Scientist: The target is the UPF0122 protein DBX62_10290 from Clostridia: MDKRLRLGLLLDWYGALLTDRQRATLEQSLNEDCSLAEIAEREGVSRQAVRDAILRGEDQLEQYEAKLGFLARDMALIASINEMRKNSADEDMQKGLDALIERIEGNNGI

The starting antibody Fv is: VH: EVQLVQSGAEVKKPGASVKVSCKASGYTFTDIDVHWVRQAPGQGLEWMGRIDPEDGTTNYAQKFQGRVTMTRDTSISTAYMELSRLRSDDTAVYYCARSTSAYWGQGTLVTVSS VL: QSVLTQPPSVSEAPRQRVTISCSGSSSLIRGSRMHWYQQLPGKAPKLLIYYKRNRRAGVSDRFSGSKSGTSASLAISGLQSEDEADYYCAALRIYLFPWVFGGGTKLTVL

In silico complex, binder last:
């Protein structure tokens, strides 16, 4: 999985466990796709301060995932559903499996 | 800071191949997928596929299966898209973009004419 | 497989408000990060709205986005001549790879 996409998904799951400032900085980096310079200018701090805050916040998201595993669980379920879908010729079964994937994708964090 | 710089415009004949490059800078190239999107003159944006630069794995739009190959060279932080057996309706601007989707290359015009 | 449908064109007088719709299946809309792009002639697409309603840095507050079960919308208030452009909605799947674009909407400021 794309490392930035993964961290964005972890922010979706665990962003509410971060301080408002940490969440805002990570949101700008991971979801808005801002550069360090853009974030630093907006927040009135150095680029190094932004880099350090991002690295700490990303590490914290990974620590939550290591303990809670919500993204890993979704990925494992989707992988199993895709394997079942690949091995089925039944169109009604395939539609049901697609609906399960949609449900998992729709429930990916708030 | 973050830039995706593409190779220059190309003119090709039907049946030829084209290989467009996309050089990344200002971030860790292997951390973020590169997507390729094209736009025929007067038409909309059309997703072609993506590559994970870390391990080289790809996914292609069904329309381009068998004609498109996406590769990368991590030593120079560059992604490539090659389209073979060109025909006139492949005339388009070809864009690379990274998966977080705010940063796009400048586009490469490929003209296919006899 | 899923398609996002946009009106081919919209037009409105200066200083007025216009809304551009983007319709698709509930599975595509619900399972995707919905983005909006502005494309000026001869330029690469510019990200305006990410994650359905969030404005990217440097984007005027005249632009706003929303998302519901089967549609997304971009609203532009206080229309200016420099808003003339093509506008695309995009669905970026969370756990799958195809980016899906709407057909684009040409905005004309009368």
């Amino acid at each position: 999985m794309d490392k930035r996409l993964r961290l964005g998904l972890l922010l979706d799951w665990y962003g509410a466990l971060l301080t408002d400032r940490q969440r805002a900085t990570l949101e700008q980096s991971l979801n808005e796709d801002c550069s360090l310079a853009e974030i630093a200018e907006r927040e009135g701090v150095s680029r190094q301060a932004v880099r350090d805050a991002i690295l700490r916040g990303e590490d914290q998201l990974e620590q939550y995932e290591a303990k809670l595993g919500f993204l890993a669980r979704d990925m494992a379920l989707i992988a199993s559903i895709n394997e079942m879908r690949k091995n089925s010729a039944d169109e009604d079964m395939q539609k049901g499996l697609d609906a399960l994937i949609e449900r998992i994708e729709g429930n990916n964090g708030i | 800071e973050v830039q995706l710089v593409q190779s220059g415009a190309e003119v090709k004949k039907p049946g030829a191949s084209v290989k467009v490059s996309c050089k990344a800078s200002g971030y860790t190239f292997t951390d973020i997928d590169v997507h390729w999107v094209r736009q025929a003159p007067g038409q909309g944006l059309e997703w072609m596929g993506r590559i994970d630069p870390e391990d080289g794995t790809t996914n292609y739009a069904q329309k381009f299966q068998g004609r498109v190959t996406m590769t990368r060279d991590t030593s120079i932080s560059t992604a490539y898209m090659e389209l073979s057996r060109l025909r006139s309706d492949d005339t388009a601007v070809y864009y690379c973009a990274r998966s977080t989707s705010a940063y796009w290359g400048q586009g490469t015009l490929v003209t296919v004419s006899s | 497989q899923s398609v996002l449908t946009q009106p081919p064109s919209v037009s409105e007088a200066p200083r007025q408000r216009v809304t551009i719709s983007c319709s698709g299946s509930s599975s595509l809309i619900r399972g995707s990060r919905m983005h909006w792009y502005q494309q000026l002639p001869g330029k690469a697409p510019k990200l305006l709205i990410y994650y359905k309603r969030n404005r990217r840095a440097g984007v005027s507050d005249r632009f706003s986005g929303s998302k519901s079960g089967t549609s997304a919308s971009l609203a532009i208030s206080g229309l200016q001549s420099e808003d003339e452009a093509d506008y695309y909605c995009a669905a970026l799947r969370i756990y799958l790879f195809p980016w899906v674009f709407g057909g684009g909407t040409k905005l004309t400021v009368l």

Colleague: All structures and binding effects here are computed with a model rather than measured.

Scientist: Numbering the heavy chain (HC) and light chain (LC) each sequentially, what does LC Arg33Tyr do?

Colleague: This CDR-L1 arginine forms a salt bridge with target Asp12. The mutation is predicted to be tolerated, with no clear gain, so the start remains the working design. Tyrosine hydrogen-bonds to the same aspartate, which apparently suffices in this setting.

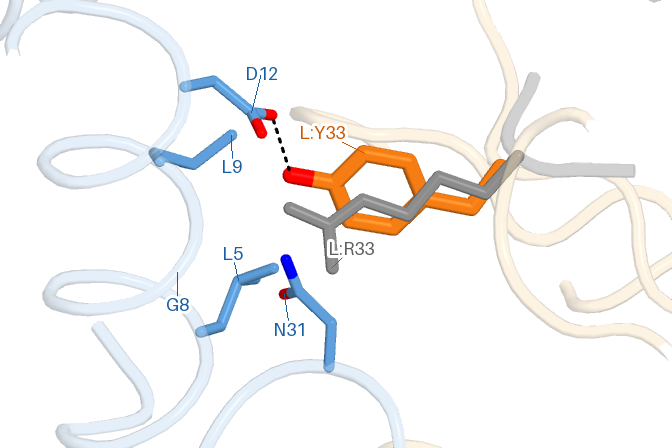
LC Arg33Tyr, with the old side chain gray, the new one orange, and target residues including Asp12 and Asn31 blue. Each close-up shows one of several predicted models, with close polar atoms joined by dashes; the description keeps to bonds found in a majority of the models.

Scientist: What about HC Ser99Thr?

Colleague: The serine, in CDR-H3, hydrogen-bonds to target Asp2. The swap is predicted to be harmless but is not kept. Threonine retains a hydroxyl and the bond, and adds packing against Asp2, while LC Tyr95 loses a hydrogen bond to target Asp74.

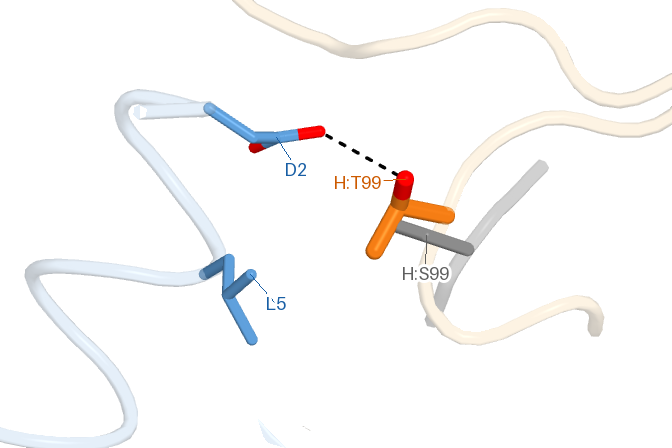
HC Ser99Thr beside target Asp2 and Leu5.

Scientist: And HC Ile32Thr?

Colleague: This CDR-H1 isoleucine rests against target Arg4. The predicted effect is neutral, and isoleucine stays. Threonine makes the same contact, so a smaller branched side chain seems sufficient.

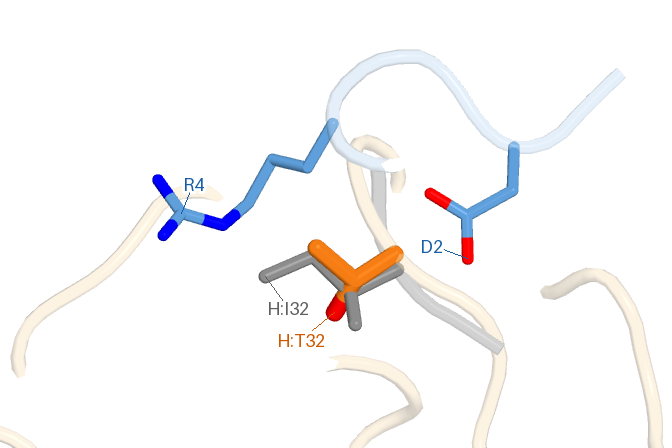
HC Ile32Thr near target Asp2 and Arg4.

Scientist: How does LC Tyr95His fare?

Colleague: From CDR-L3, the tyrosine packs against target Leu71, Met75, Ile78 and Glu105 and hydrogen-bonds to Asp74 and Asn108. Histidine is predicted to be damaging. The mutant's pose is too uncertain to describe, but a smaller, more polar ring may cover this largely hydrophobic patch poorly.

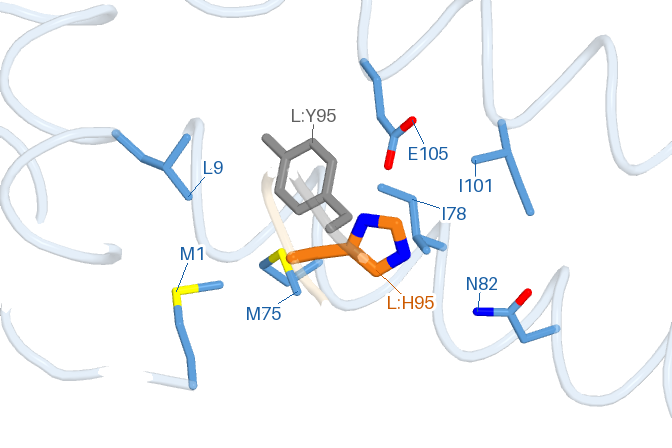
LC Tyr95His with target Met75, Ile78 and Glu105.

Scientist: What happens with HC Ser99Lys?

Colleague: That replaces the hydroxyl bonded to target Asp2, and the predicted effect is negative. There is no reliable pose to inspect. Since threonine is tolerated, lysine may simply be too long, even though its charge complements the aspartate.

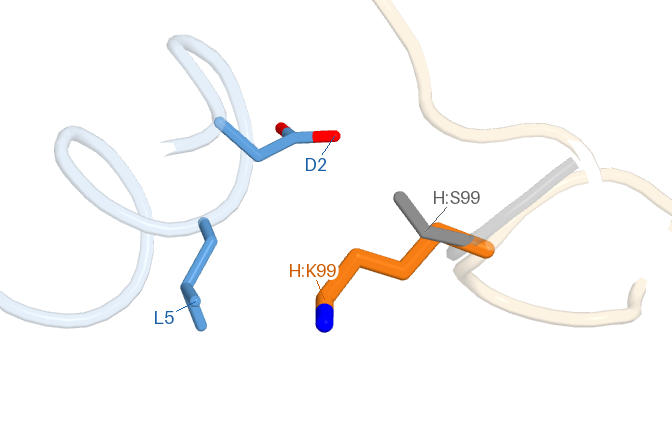
HC Ser99Lys alongside target Asp2 and Leu5.

Scientist: And LC Arg33Gly?

Colleague: Removing the side chain that pairs with target Asp12 is predicted to be harmful. Glycine makes no lasting contact with the target. Arginine and tyrosine both reach the aspartate, which suggests that a polar link there matters.

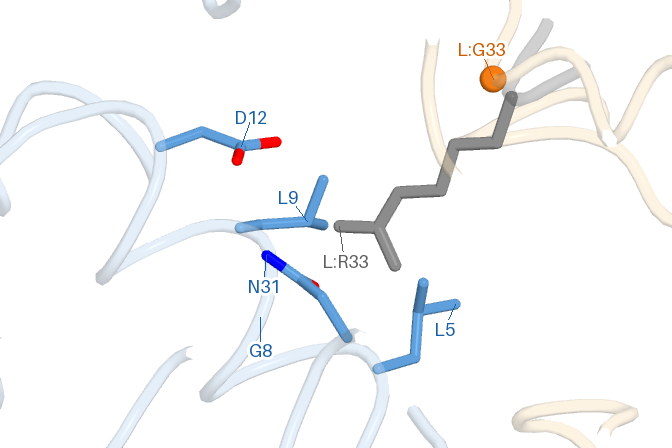
LC Arg33Gly with target Leu9, Asp12 and Asn31.

Scientist: What does LC Ala57Tyr do?

Colleague: This CDR-L2 alanine hydrogen-bonds to target Glu32 through its backbone. Tyrosine is predicted to be advantageous, and the mutant becomes the working design. The backbone bond survives, the ring lies against target Cys34, Glu38 and Arg42, and the hydroxyl bonds to Glu41. The gain probably comes from covering surface that alanine cannot reach.

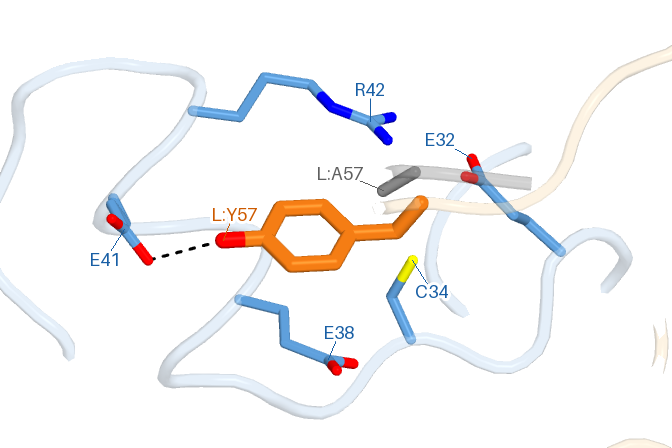
LC Ala57Tyr with target Glu32, Cys34, Glu38, Glu41 and Arg42.

Scientist: On that background, what about HC Ala102Gly?

Colleague: The CDR-H3 alanine sits against target Asp33 and hydrogen-bonds to it through the backbone. Here the predicted effect is negative. Glycine only grazes Asp33, HC Thr100 stops packing there, and LC Arg56 loses its salt bridge to target Glu38. The methyl group may help seat the loop.

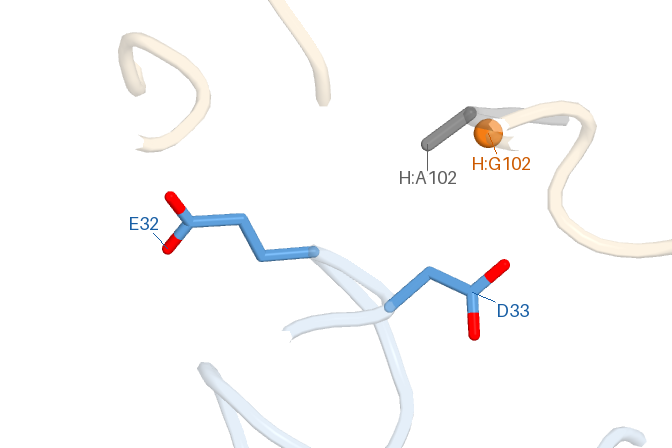
HC Ala102Gly near target Glu32 and Asp33.

Scientist: And next door, HC Ser101Gly?

Colleague: That serine only brushes target Asp33. Glycine is predicted to be helpful and joins the working design, though it has no steady target contact itself. HC Tyr103 gains a hydrogen bond to the backbone of target Asp33, LC Tyr50 packs against target Glu27, and LC Leu96 meets target Ile101. The backbone bond from HC Ala102 and the salt bridge from LC Arg56 are lost. Glycine's flexibility may let the surrounding interface settle better.

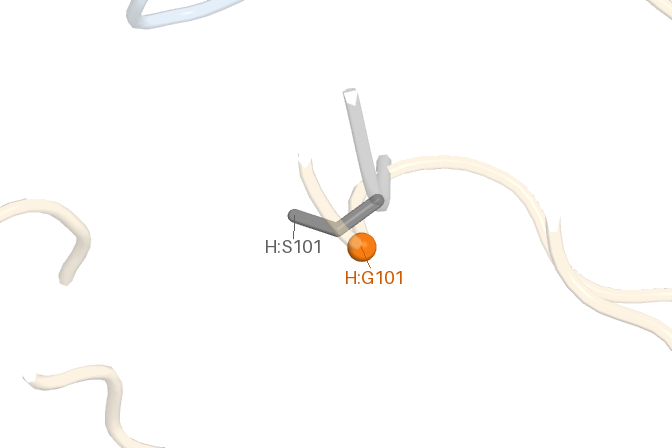
HC Ser101Gly, with no target residue near enough to be drawn.

Scientist: How does LC Arg33Tyr behave in this working design?

Colleague: The arginine now hydrogen-bonds to target Asn31 as well as pairing with Asp12. This time the mutation is predicted to be severely damaging. Tyrosine merely skims target Leu5, Leu9 and Asp12, HC Thr100 lets go of target Asp33, and LC Tyr50 loses its hydrogen bond to target Glu27. Arginine seems harder to replace once it links Asp12 and Asn31.

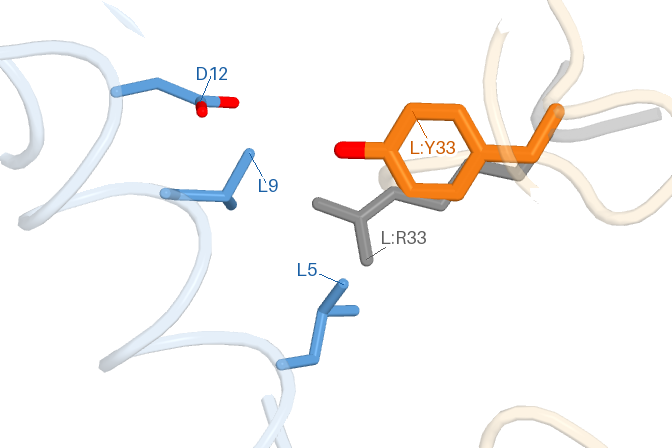
LC Arg33Tyr with target Leu5, Leu9 and Asp12, the old binder overlaid on the new pose.

Scientist: What about LC Arg30Gly?

Colleague: This CDR-L1 arginine pairs with target Glu102 in the starting design, but in the working design it only grazes target Gly106. The predicted effect is positive, and the mutation is carried forward. Glycine also just brushes Gly106. However, LC Ser27 now packs against target Ala99, and LC Leu28 gains packing and a backbone hydrogen bond with target Glu102, while LC Tyr95 loses a backbone bond to target Glu105. Shedding a long, underused side chain probably lets the loop fit this helix more closely.

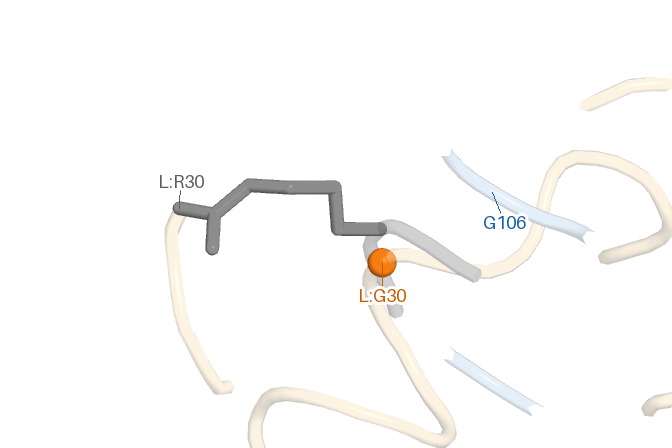
LC Arg30Gly near target Gly106.

Scientist: And LC Tyr95Lys?

Colleague: The ring now lies among target Met1, Leu9, Ile78, Ile101 and Glu105. Lysine is predicted to be very harmful. It packs only against target Met75, and the new contacts of LC Ser27 and LC Leu28 vanish. Together with the histidine mutant, this suggests that the patch favors a large, mostly nonpolar ring.

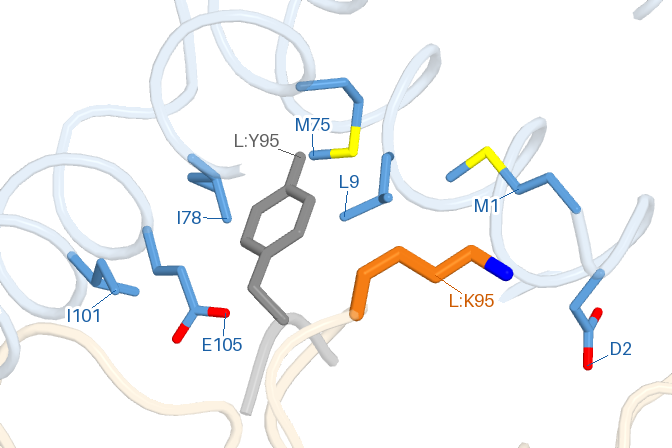
LC Tyr95Lys with target Met1, Leu9, Met75, Ile78 and Ile101.

Scientist: What does LC Ile94Phe do?

Colleague: This CDR-L3 isoleucine contacts target Leu5, Leu9 and Glu105, with a backbone hydrogen bond to the glutamate. The predicted effect is strongly negative. Phenylalanine keeps the leucine contacts and the bond, and reaches target Met1. Some contacts form elsewhere, but LC Ser27 leaves target Ala99, LC Leu28 loses its bond to target Glu102, and HC Thr100 leaves target Arg4. The bulkier ring may shift the binder, though the contacts do not readily explain so large a drop.

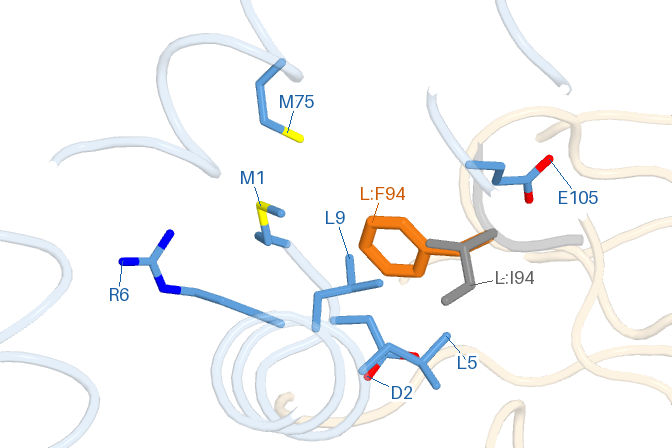
LC Ile94Phe with target Met1, Leu5, Leu9 and Glu105.

Scientist: How about LC Leu96Arg?

Colleague: The leucine, also in CDR-L3, lies against target Asp98, Ile101 and Glu102. Arginine is predicted to be highly damaging. It retains only the Ile101 contact and forms no salt bridge with either acid, while contacts shift elsewhere. Compact hydrophobic packing seems to count for more here than complementary charge.

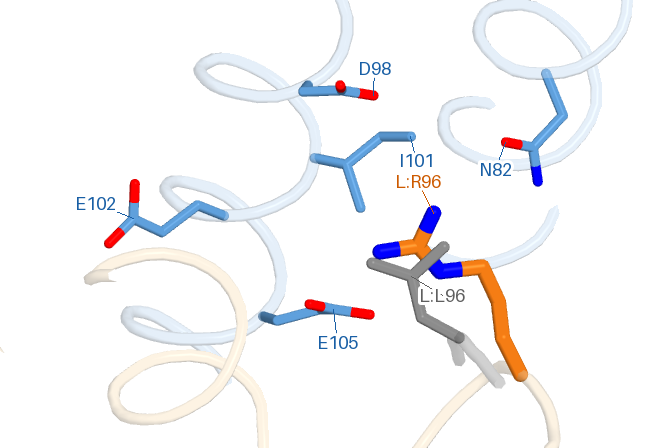
LC Leu96Arg beside target Asp98, Ile101 and Glu102.

Scientist: And LC Arg33Tyr with LC Gly30 in place?

Colleague: The arginine still links target Asp12 and Asn31, and replacing it is predicted to be very harmful. Tyrosine does hydrogen-bond to Asp12, but the Asn31 link is gone, HC Asp31 loses its backbone bond and packing with target Lys3, and HC Ser99 leaves target Leu5. A neutral hydrogen bond apparently no longer suffices, so tolerance in one background need not transfer to another.

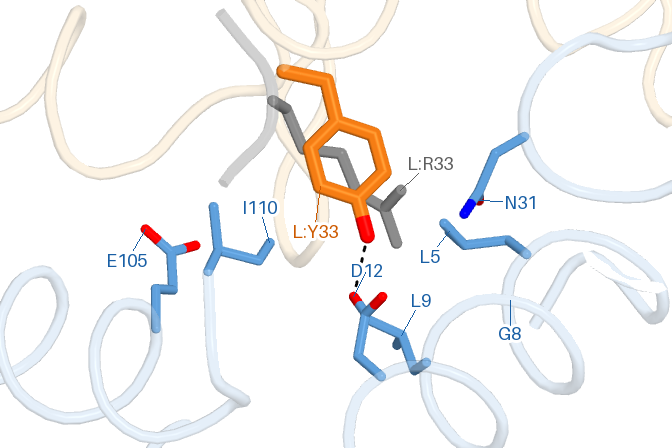
LC Arg33Tyr with target Leu5, Leu9, Asp12 and Asn31.

Scientist: Which design comes out best overall?

Colleague: The one combining HC Ser101Gly with LC Arg30Gly/Ala57Tyr, whose predicted binding is far better than that of the start: VH: EVQLVQSGAEVKKPGASVKVSCKASGYTFTDIDVHWVRQAPGQGLEWMGRIDPEDGTTNYAQKFQGRVTMTRDTSISTAYMELSRLRSDDTAVYYCARSTGAYWGQGTLVTVSS VL: QSVLTQPPSVSEAPRQRVTISCSGSSSLIGGSRMHWYQQLPGKAPKLLIYYKRNRRYGVSDRFSGSKSGTSASLAISGLQSEDEADYYCAALRIYLFPWVFGGGTKLTVL

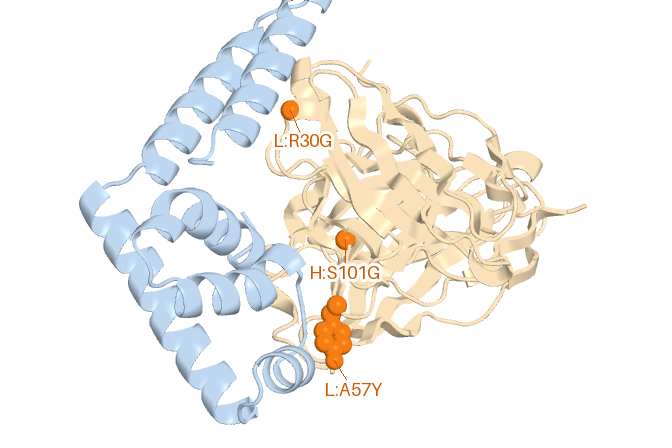
The final complex, with the target pale blue, the binder pale orange, and side chains that differ from the start as orange spheres.

Scientist: So what does this target want from a binder?

Colleague: The predictions favor a well-fitted hydrophobic CDR-L3, with LC Ile94, Tyr95 and Leu96 covering target Leu5, Leu9, Ile78 and Ile101. They favor arginine at LC position 33 for target Asp12 and Asn31, and tyrosine at LC position 57 to span target Cys34, Glu38, Glu41 and Arg42. In the heavy chain, a small hydroxyl side chain at position 99 suits target Asp2, alanine at 102 suits target Asp33, and HC Asp31 and HC Arg98 form salt bridges with target Lys3 and Asp33, respectively.

Glycine is favored at HC position 101 and LC position 30, where the side chains it replaces hardly meet the target, and disfavored at HC position 102 and LC position 33, where they engage it. The predictions also argue against extra bulk at LC position 94, histidine or lysine at LC position 95, and long positive side chains at HC position 99 or LC position 96, despite the acidic target residues nearby.